# Mutating a minibinder against prophage integrase IntS

The target is the prophage integrase IntS.

Target sequence: MLTDAQCRAAKPREGIYRLNDYKGLYLEIKPNGIKAWRYRFKLNDKASWFALGDYPSVTLGEAREKCEAARKLVREGINPVQNRQIERIKREQDSANTFEAIAKEWLALKDWEEVTKKRRLDMLERVVFPSIGKLPVRQITPAHVLDILNKTVKRGAPTVAAEAKRTMSGVFEHAVATLRADTDPVWPVRKALPPNKTQHKRALSAEEVGQLLNDFDGHGGNFQTIKAFQLMWLTLSRPNESVQAEWVEFDLEKGLWTIPARRMKARREHVVPLPTQAVELLKAMHPITGHTKFVFPNRDDRQRPMADGKRPAIPI

Starting binder: SREDEEIERKFQALKRDFRDMYIEFYDWMKDNGFSDDDLRALKRAYEKAMKKLEERHRERMRRRRENN

Backbone model:
């Protein structure tokens, strides 16, 4: 049996040589001075070597423990070299099974209209993926889930938090059903949100849209923010389109908003018919900001929009 | 009734659509460095509008049931 002193004192020679320890464990000394632990085993009448790491990073005691584990595999008829390769492949597959990848696969399998799938994906991209999208699903914990739900509730969106909870649970259930995860990490925290007693859902008329906008009238120092949101809602535009709107883009007599191609994600001009309420909103804004380029100018620099969407707004 | 069910379906879709646009704008504001005061103001306006919308809907449905 080897001693640590013998392992430490072993010097390189012109060729590779080995010092025998016990039960098939060897210390291999290379000409370059590297000392490597090797296990010699025989399986199906073929003798092979199994690497156990390098001395002194792997100590003599640790090498003996690793050797005994490998000997157990060989007694069971399992090739330890092949077993290590299989385990590495499994770890690589687990790393590729990210929450985002599984979520997109799950959405593709749903029997939903494409607009519904797109809306759900947009919610995931905004609410869920920033925290866990690139994590392997097996590594996502109830704590990750709870943090997402609490942040969403804190910013005033409890209904979105409930939707995110249901969606995450559906994705994890799919991962469990396809053997890519062991458990649903949403389950332990499923009651962390207030109860949501949702009834049936259906769309209502444009009259109720108008009433909702009358109720959404804010006061105080956030007037432009509220009006920018109202314009977005009335025109079904995106935040950047509304917030960066320029007065020259509007023909209030014809009730048309022409968004130039340079401002559109699709890079094509987009003509938006303005409902009467949007025209009224813009006419009310015109005495306030009509002398500037933007409907909603920046407080500190009226030659810029309230926010440009490419960089965070500068704190005042 | 079937009319009541359709009205309820349309109401729930309106709530969902308004909520989704609110969340989109709220998140955009946060990504663009708007203050906590700005965020709170939008949240209060949204909650007030949603509460009034729900109250009007409940009253409409109550009146329809009483007339039925």
């Amino acid at each position: 049996m080897l001693t640590d002193a013998q392992c430490r004192a072993a010097k390189p020679r012109e060729g590779i040589y080995r010092l025998n320890d016990y039960k098939g464990l060897y210390l291999e000394i290379k000409p370059n001075g590297i000392k490597a632990w090797r296990y010699r085993f025989k399986l199906n009448d073929k003798a092979s070597w199994f690497a156990l790491g390098d001395y002194p990073s792997v100590t003599l005691g640790e090498a003996r423990e690793k050797c005994e584990a490998a000997r157990k595999l060989v007694r069971e008829g399992i090739n330890p070299v092949q077993n290590r390769q299989i385990e590495r492949i499994k770890r690589e597959q687990d790393s590729a099974n990210t929450f985002e990848a599984i979520a997109k696969e799950w959405l593709a399998l749903k029997d939903w209209e494409e607009v519904t799938k797109k809306r759900r994906l947009d919610m995931l991209e905004r609410v869920v993926f920033p925290s866990i999208g690139k994590l392997p699903v097996r590594q996502i914990t109830p704590a990750h889930v709870l943090d997402i739900l609490n942040k969403t509730v804190k910013r005033g969106a409890p209904t979105v938090a409930a939707e995110a909870k249901r969606t995450m649970s559906g994705v994890f259930e799919h991962a469990v059903a396809t053997l890519r995860a062991d458990t649903d990490p949403v389950w332990p925290v499923r009651k962390a949100l207030p109860p949501n007693k949702t009834q049936h859902k259906r769309a209502l008329s444009a009259e109720e849209v108008g009433q909702l906008l009358n109720d959404f009238d804010g006061h105080g120092g956030n007037f432009q923010t509220i009006k920018a949101f109202q314009l977005m809602w009335l025109t079904l535009s995106r935040p950047n389109e509304s917030v960066q709107a320029e007065w020259v883009e509007f023909d209030l007599e014809k009730g048309l908003w022409t968004i130039p191609a340079r401002r559109m994600k699709a890079r094509r001009e987009h003509v938006v018919p303005l409902p009467t309420q949007a025209v009224e909103l813009l006419k009310a804004m015109h005495p306030i900001t009509g002398h500037t380029k933007f409907v909603f100018p920046n407080r500190d620099d009226r030659q810029r929009p309230m926010a440009d969407g490419k960089r965070p707004a500068i704190p005042i | 009734s079937r009319e009541d069910e359709e009205i309820e379906r349309k109401f729930q879709a309106l709530k969902r659509d308004f909520r989704d646009m609110y969340i989109e704008f709220y998140d955009w504001m946060k990504d663009n460095g708007f203050s906590d005061d700005d965020l709170r103001a939008l949240k209060r306006a949204y909650e007030k509008a949603m509460k009034k919308l729900e109250e009007r809907h409940r009253e409409r449905m109550r009146r329809r049931r009483e007339n039925n």

Every structure here is computed, and every binding outcome is inferred from those models rather than measured.

## K10Q/W28Y/K48R

The triple mutant K10Q/W28Y/K48R improves predicted binding over the starting design and becomes the current lead. In the binder's first helix, K10 only rests against target A203, whereas the amide of Q10 hydrogen-bonds to the backbone of A203 and L204. Y28 keeps tryptophan's packing against target P239, N240 and V243, but gives up the A307 contact and a hydrogen bond to N240. In the second helix, R48 grazes target D215 and D217, where lysine had no regular partner. Binder D38 also gains a hydrogen bond to target T225. This mutant alone cannot show which mutation helps.

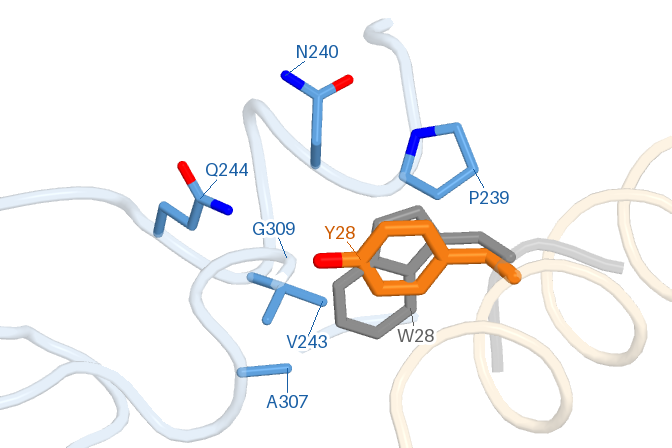
W28Y beside target P239, N240 and V243, with the old side chain gray, the new one orange and target residues blue. Dashes in these pictures mark polar contacts in a single prediction; the text goes by what most predictions agree on, which may be fewer bonds.

## D31E

With D31E, predicted binding is essentially unchanged, so the current lead stays. Neither acid makes lasting contact with the target from this first-helix position, which probably leaves the extra methylene group with little to do.

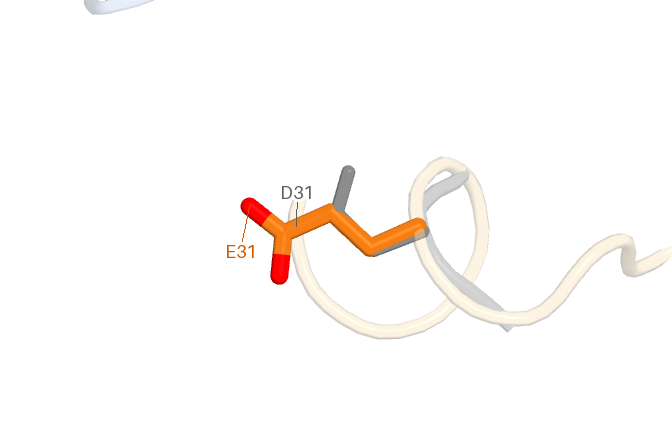
D31E, with no target residue close enough to draw.

## A49L

A49L sharply reduces predicted binding and is discarded. This second-helix alanine sits against target D215 and F216, while leucine contacts L212 and F216. Meanwhile, binder L14 and D17 lose target W233, and binder F18 loses L212. The added bulk may pry the first helix away: a hydrophobic side chain needs room as well as suitable neighbours.

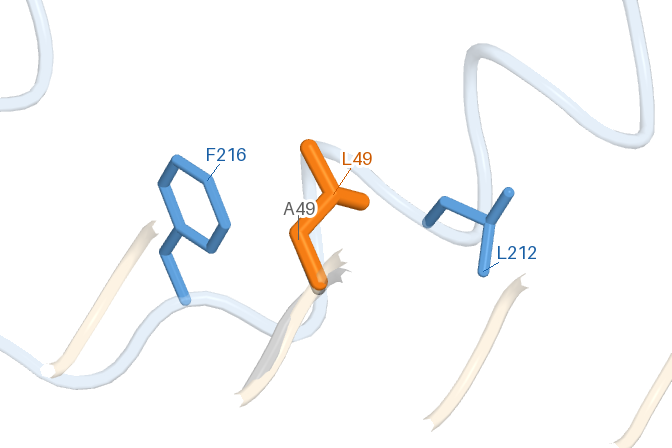
A49L with target L212 and F216.

## L14I/D31H/F34Y

Predicted binding is reduced for L14I/D31H/F34Y, and none of the three is kept. Binder residue 14 trades target L212 and W233 for A203 and L204. H31, like aspartate, finds no consistent partner, and Y34 in the connecting loop retains target M306 and A307. The binder moves, and its D38 loses the bond to target T225. Poorer packing by the β-branched isoleucine is plausible but not isolated here.

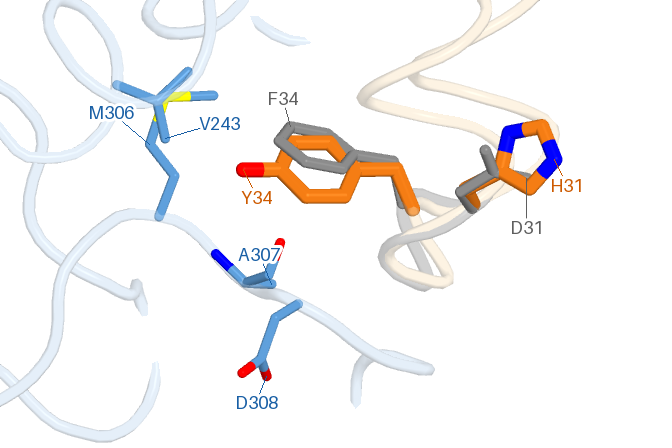
F34Y and D31H with target V243, M306, A307 and D308.

## F25V/N32Q/A49N

The mutant F25V/N32Q/A49N has greatly reduced predicted binding and is dropped. In the current lead, F25 nestles among target A228, F229, M232, P239 and V243, N32 hydrogen-bonds to the backbone of target G309, and A49 lies against target D215 and F216. The mutant cannot be placed reliably on the target, so its contacts are unknown, and any of the three mutations could contribute.

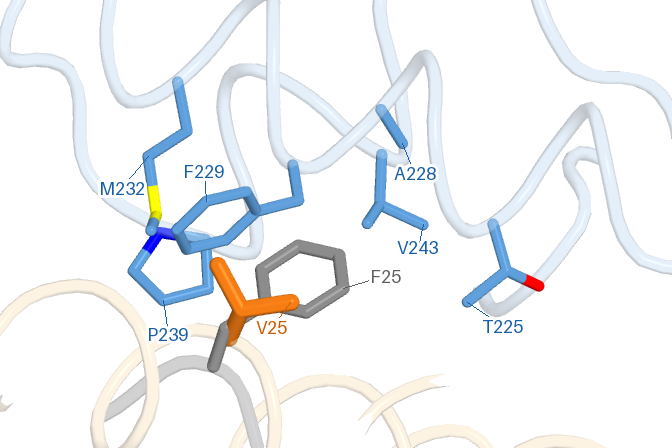
F25V overlaid on the current lead's pose, among target A228, F229, M232, P239 and V243.

## Y28W

The reversion Y28W reduces predicted binding, so tyrosine stays. Tryptophan covers the same target residues, P239, N240 and V243, and adds A307, but binder D38 loses its hydrogen bond to target T225. Perhaps the larger ring seats this end of the binder less well. As a single mutation, it supports a contribution from W28Y to the earlier improvement.

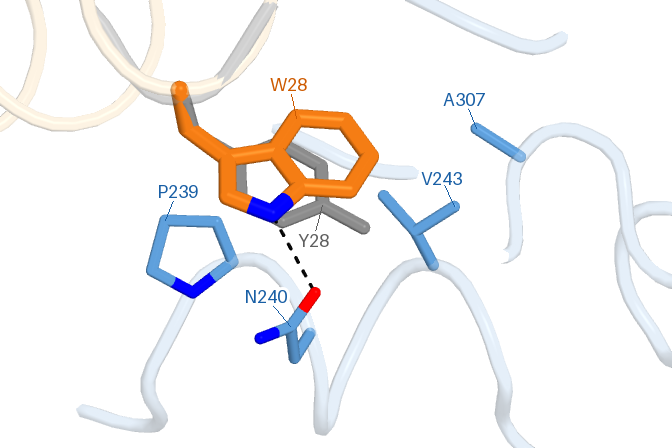
Y28W against target P239, N240, V243 and A307.

## F25V

On its own, F25V reduces predicted binding severely and is rejected. Again, no dependable model of the complex emerges. Valine is hydrophobic but probably too short to replace the phenyl ring in the pocket around target F229, M232 and P239. This mutation is enough to explain the loss in F25V/N32Q/A49N, although that does not clear the other two.

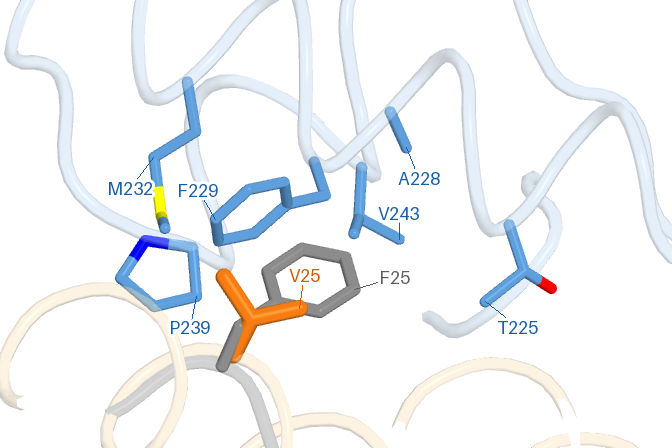
F25V superimposed on the current lead's pose, with target T225, A228, F229, M232, P239 and V243.

## F18R

F18R leaves predicted binding about the same and is not adopted. F18, in the first helix, touches target L212, F216, F229 and W233. Arginine lies along W233 and hydrogen-bonds to its backbone. The binder repositions: its L14 and D17 leave W233 while its Y46 and A49 arrive there, its M21 loses target F229, and its Y28 bonds to target Q244. These gains may offset the losses, so a neutral outcome can conceal a rearranged interface.

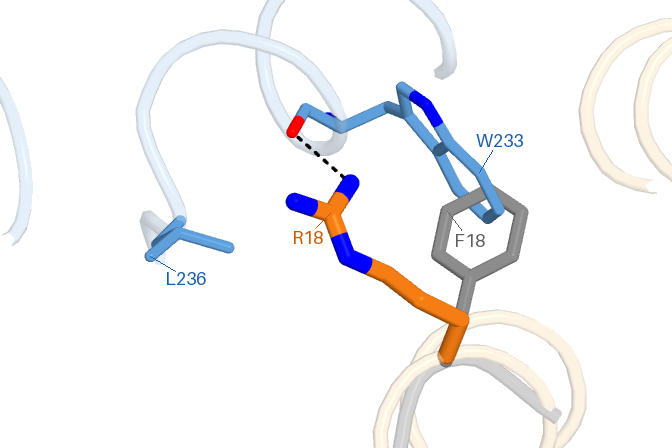
F18R next to target W233 and L236.

## R56M

Predicted binding improves with R56M, which becomes the current lead. The second-helix arginine contacts target Q211 and forms a salt bridge with D215, whereas methionine leans on target E208. As the binder shifts, its E24, Y28 and A45 gain target M232, A307 and I226 respectively, while its L42, A49 and L53 lose packing against F216, D215 and L212. Exposed salt bridges often contribute little because water competes for both charges, and releasing this one may allow a better overall fit.

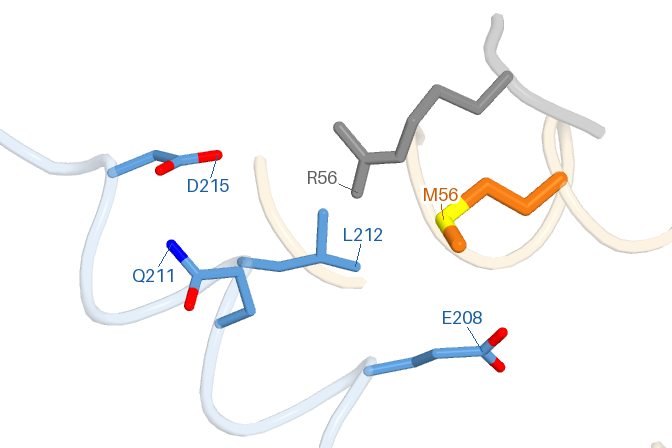
R56M with target E208, Q211, L212 and D215.

## D17E

D17E makes no appreciable difference to predicted binding, and aspartate is retained. From the first helix, D17 only brushes target W233, while the longer glutamate settles against it. The binder moves, bringing its L53 onto target L204 and L212 and its M56 from target E208 to L204. Added contacts do not necessarily give a better prediction.

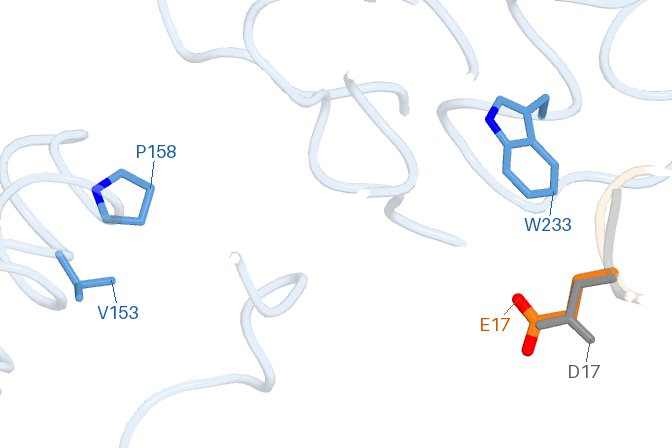
D17E near target V153, P158 and W233.

## E24D

The mutation E24D reduces predicted binding and is set aside. E24, in the first helix, lies against target M232 and P239, but aspartate scarcely reaches P239. The binder shifts, and its A45 loses target I226. Since the charge is the same, the likely difference is glutamate's extra methylene, which provides reach and nonpolar surface.

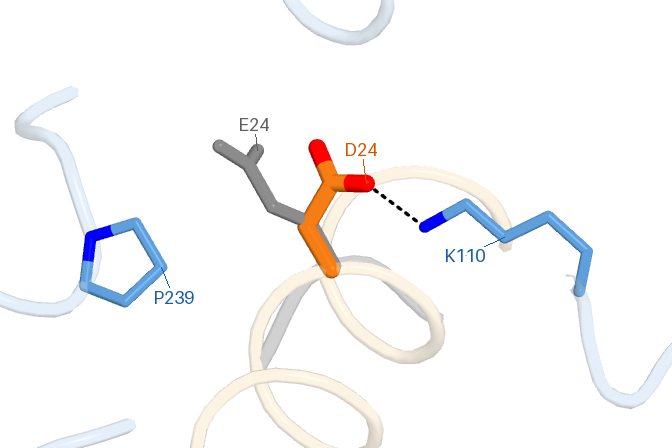
E24D with target K110 and P239.

## E24V/A45V/M56R

Combining E24V/A45V/M56R strongly reduces predicted binding, so the current lead stands. V24 keeps target P239 but, like D24, misses M232. V45 meets the same target residues as alanine, F216 and I226, with more bulk. In the shifted complex, R56 turns methionine's contact with target E208 into a salt bridge and touches L212. Shortening residue 24 and undoing R56M probably both cost something, while the effect of A45V cannot be separated.

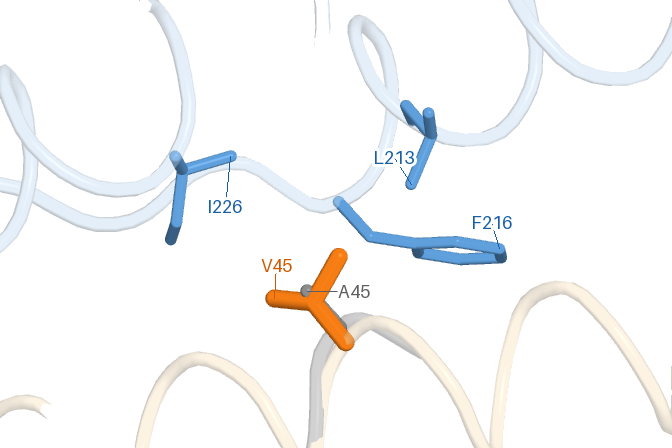
A45V beside target L213, F216 and I226.

## F18M/A41H/L53T

Predicted binding is much reduced in F18M/A41H/L53T, which is not carried forward. M18 keeps target W233 but exchanges F229 for V209. In the second helix, H41 contacts target N222 as alanine does, and T53 meets target L204 where leucine skims L212. The binder moves, separating its E24, D38 and M56 from target M232, T225 and E208. These scattered losses may explain the result without singling out one mutation.

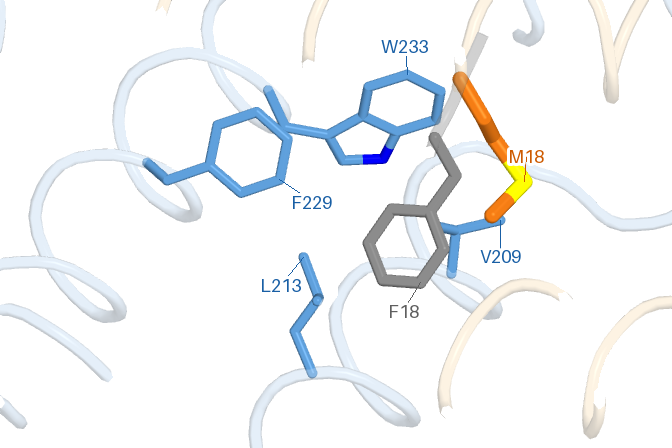
F18M among target V209, L213, F229 and W233.

## E24D/D31Y/K52L

E24D/D31Y/K52L reduces predicted binding and is also discarded. D24 again loses target M232 and most of its contact with P239. Residue 31, previously free, now grazes target P312, and second-helix residue 52 swaps a marginal contact with target D215 for packing on L212. The binder shifts, breaking the bond from its D38 to target T225. E24D alone gives a similar outcome, so the other mutations show no sign of rescuing it.

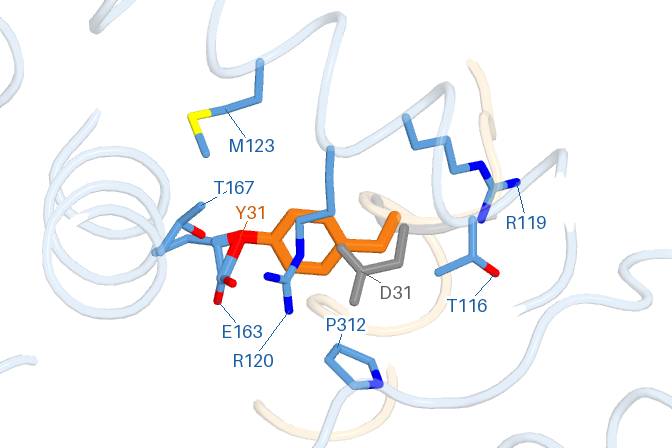
D31Y with target residues including R119, R120, M123 and P312.

## D31E in the R56M background

Tried on the current lead, D31E again leaves predicted binding effectively unchanged and is not kept. The binder shifts and glutamate just reaches target K110, where aspartate has no stable partner. The charges are complementary, but so glancing a contact apparently adds little.

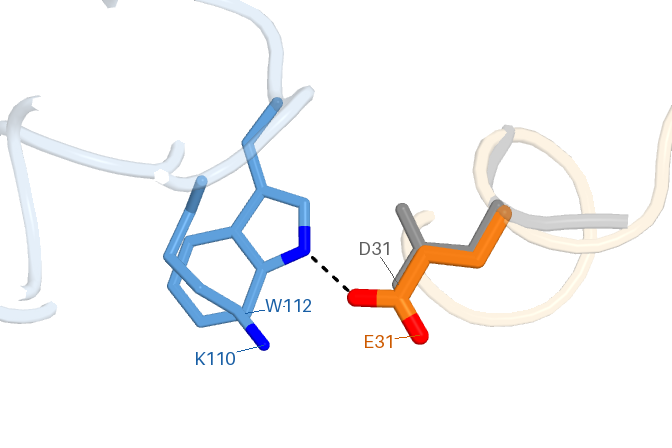
D31E near target K110 and W112.

## A13K

A13K improves predicted binding, and this mutant takes over as the current lead. Neither alanine nor lysine holds a persistent target contact at this first-helix position, so direct contacts do not explain the gain. The binder does resettle: its I7 gains target R202 and A203, its F11 gains L204, and its M56 leaves E208. The benefit may therefore be indirect.

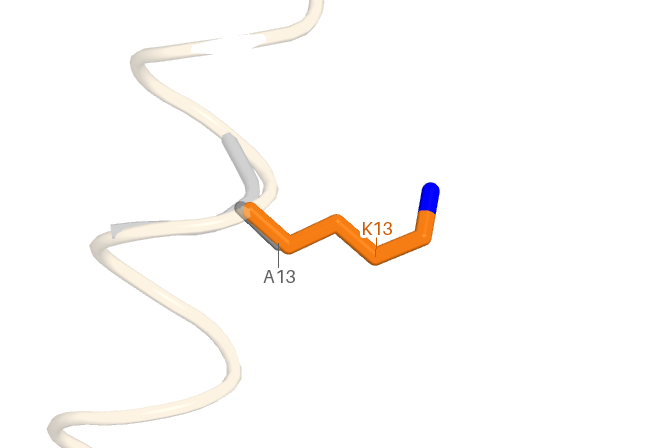
A13K, with no target residue near enough to be shown.

## D17W/N32S/A45I

For D17W/N32S/A45I, predicted binding is drastically reduced, and the mutations are dropped. In the current lead, D17 rests on target W233, N32 bonds to the backbone of target G309, and A45 fits against target F216 and I226. The mutant has no trustworthy placement to compare. Tryptophan and isoleucine might crowd their sites, and serine might fall short of G309, but none is tested alone.

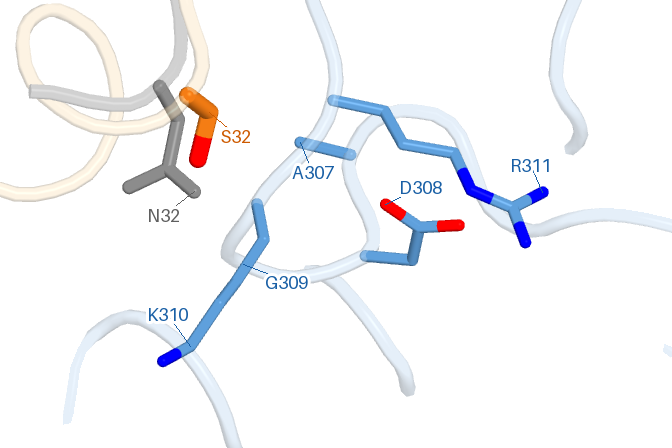
N32S overlaid on the current lead's pose, beside target A307 through R311.

## The final design

The best design overall is the starting binder with K10Q/A13K/W28Y/K48R/R56M. Its predicted binding is greatly improved over the start, and its interface is modelled with confidence.

Final sequence: SREDEEIERQFQKLKRDFRDMYIEFYDYMKDNGFSDDDLRALKRAYERAMKKLEEMHRERMRRRRENN

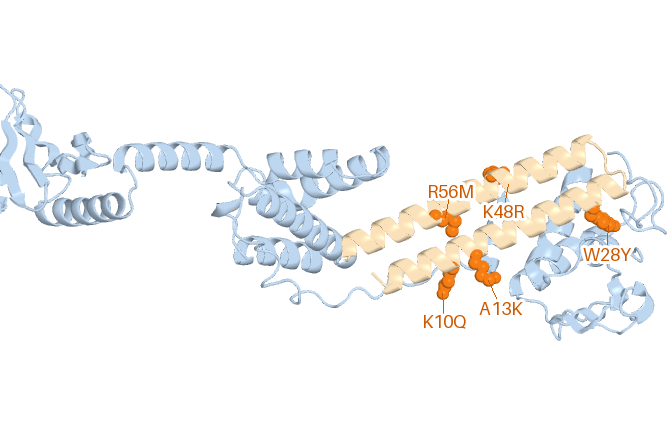
The final complex, with the target pale blue, the binder pale orange and side chains that differ from the start as orange spheres.

## What the predictions favor

The predictions favor a first helix that lays binder L14, F18, M21 and F25 across the hydrophobic surface around target F229, M232 and W233. The clearest preference is for phenylalanine over valine at binder position 25. Nearby, glutamate does better than aspartate at 24, and tyrosine better than tryptophan at 28. Position 18 tolerates arginine, though with a rearranged interface.

On the second helix, the models prefer methionine to arginine at 56 and a small alanine to leucine at 49. Alanine also looks safest at 45, facing target F216 and I226, although larger residues appear there only alongside other mutations. Lysine is favored at binder position 13 without a direct partner, while Q10 and R48 are retained with their individual value unknown.

For predicted binding, avoid shortening binder residues 24 and 25 or adding bulk at the alanines near target F216, and expect little from lengthening the acids at 17 and 31.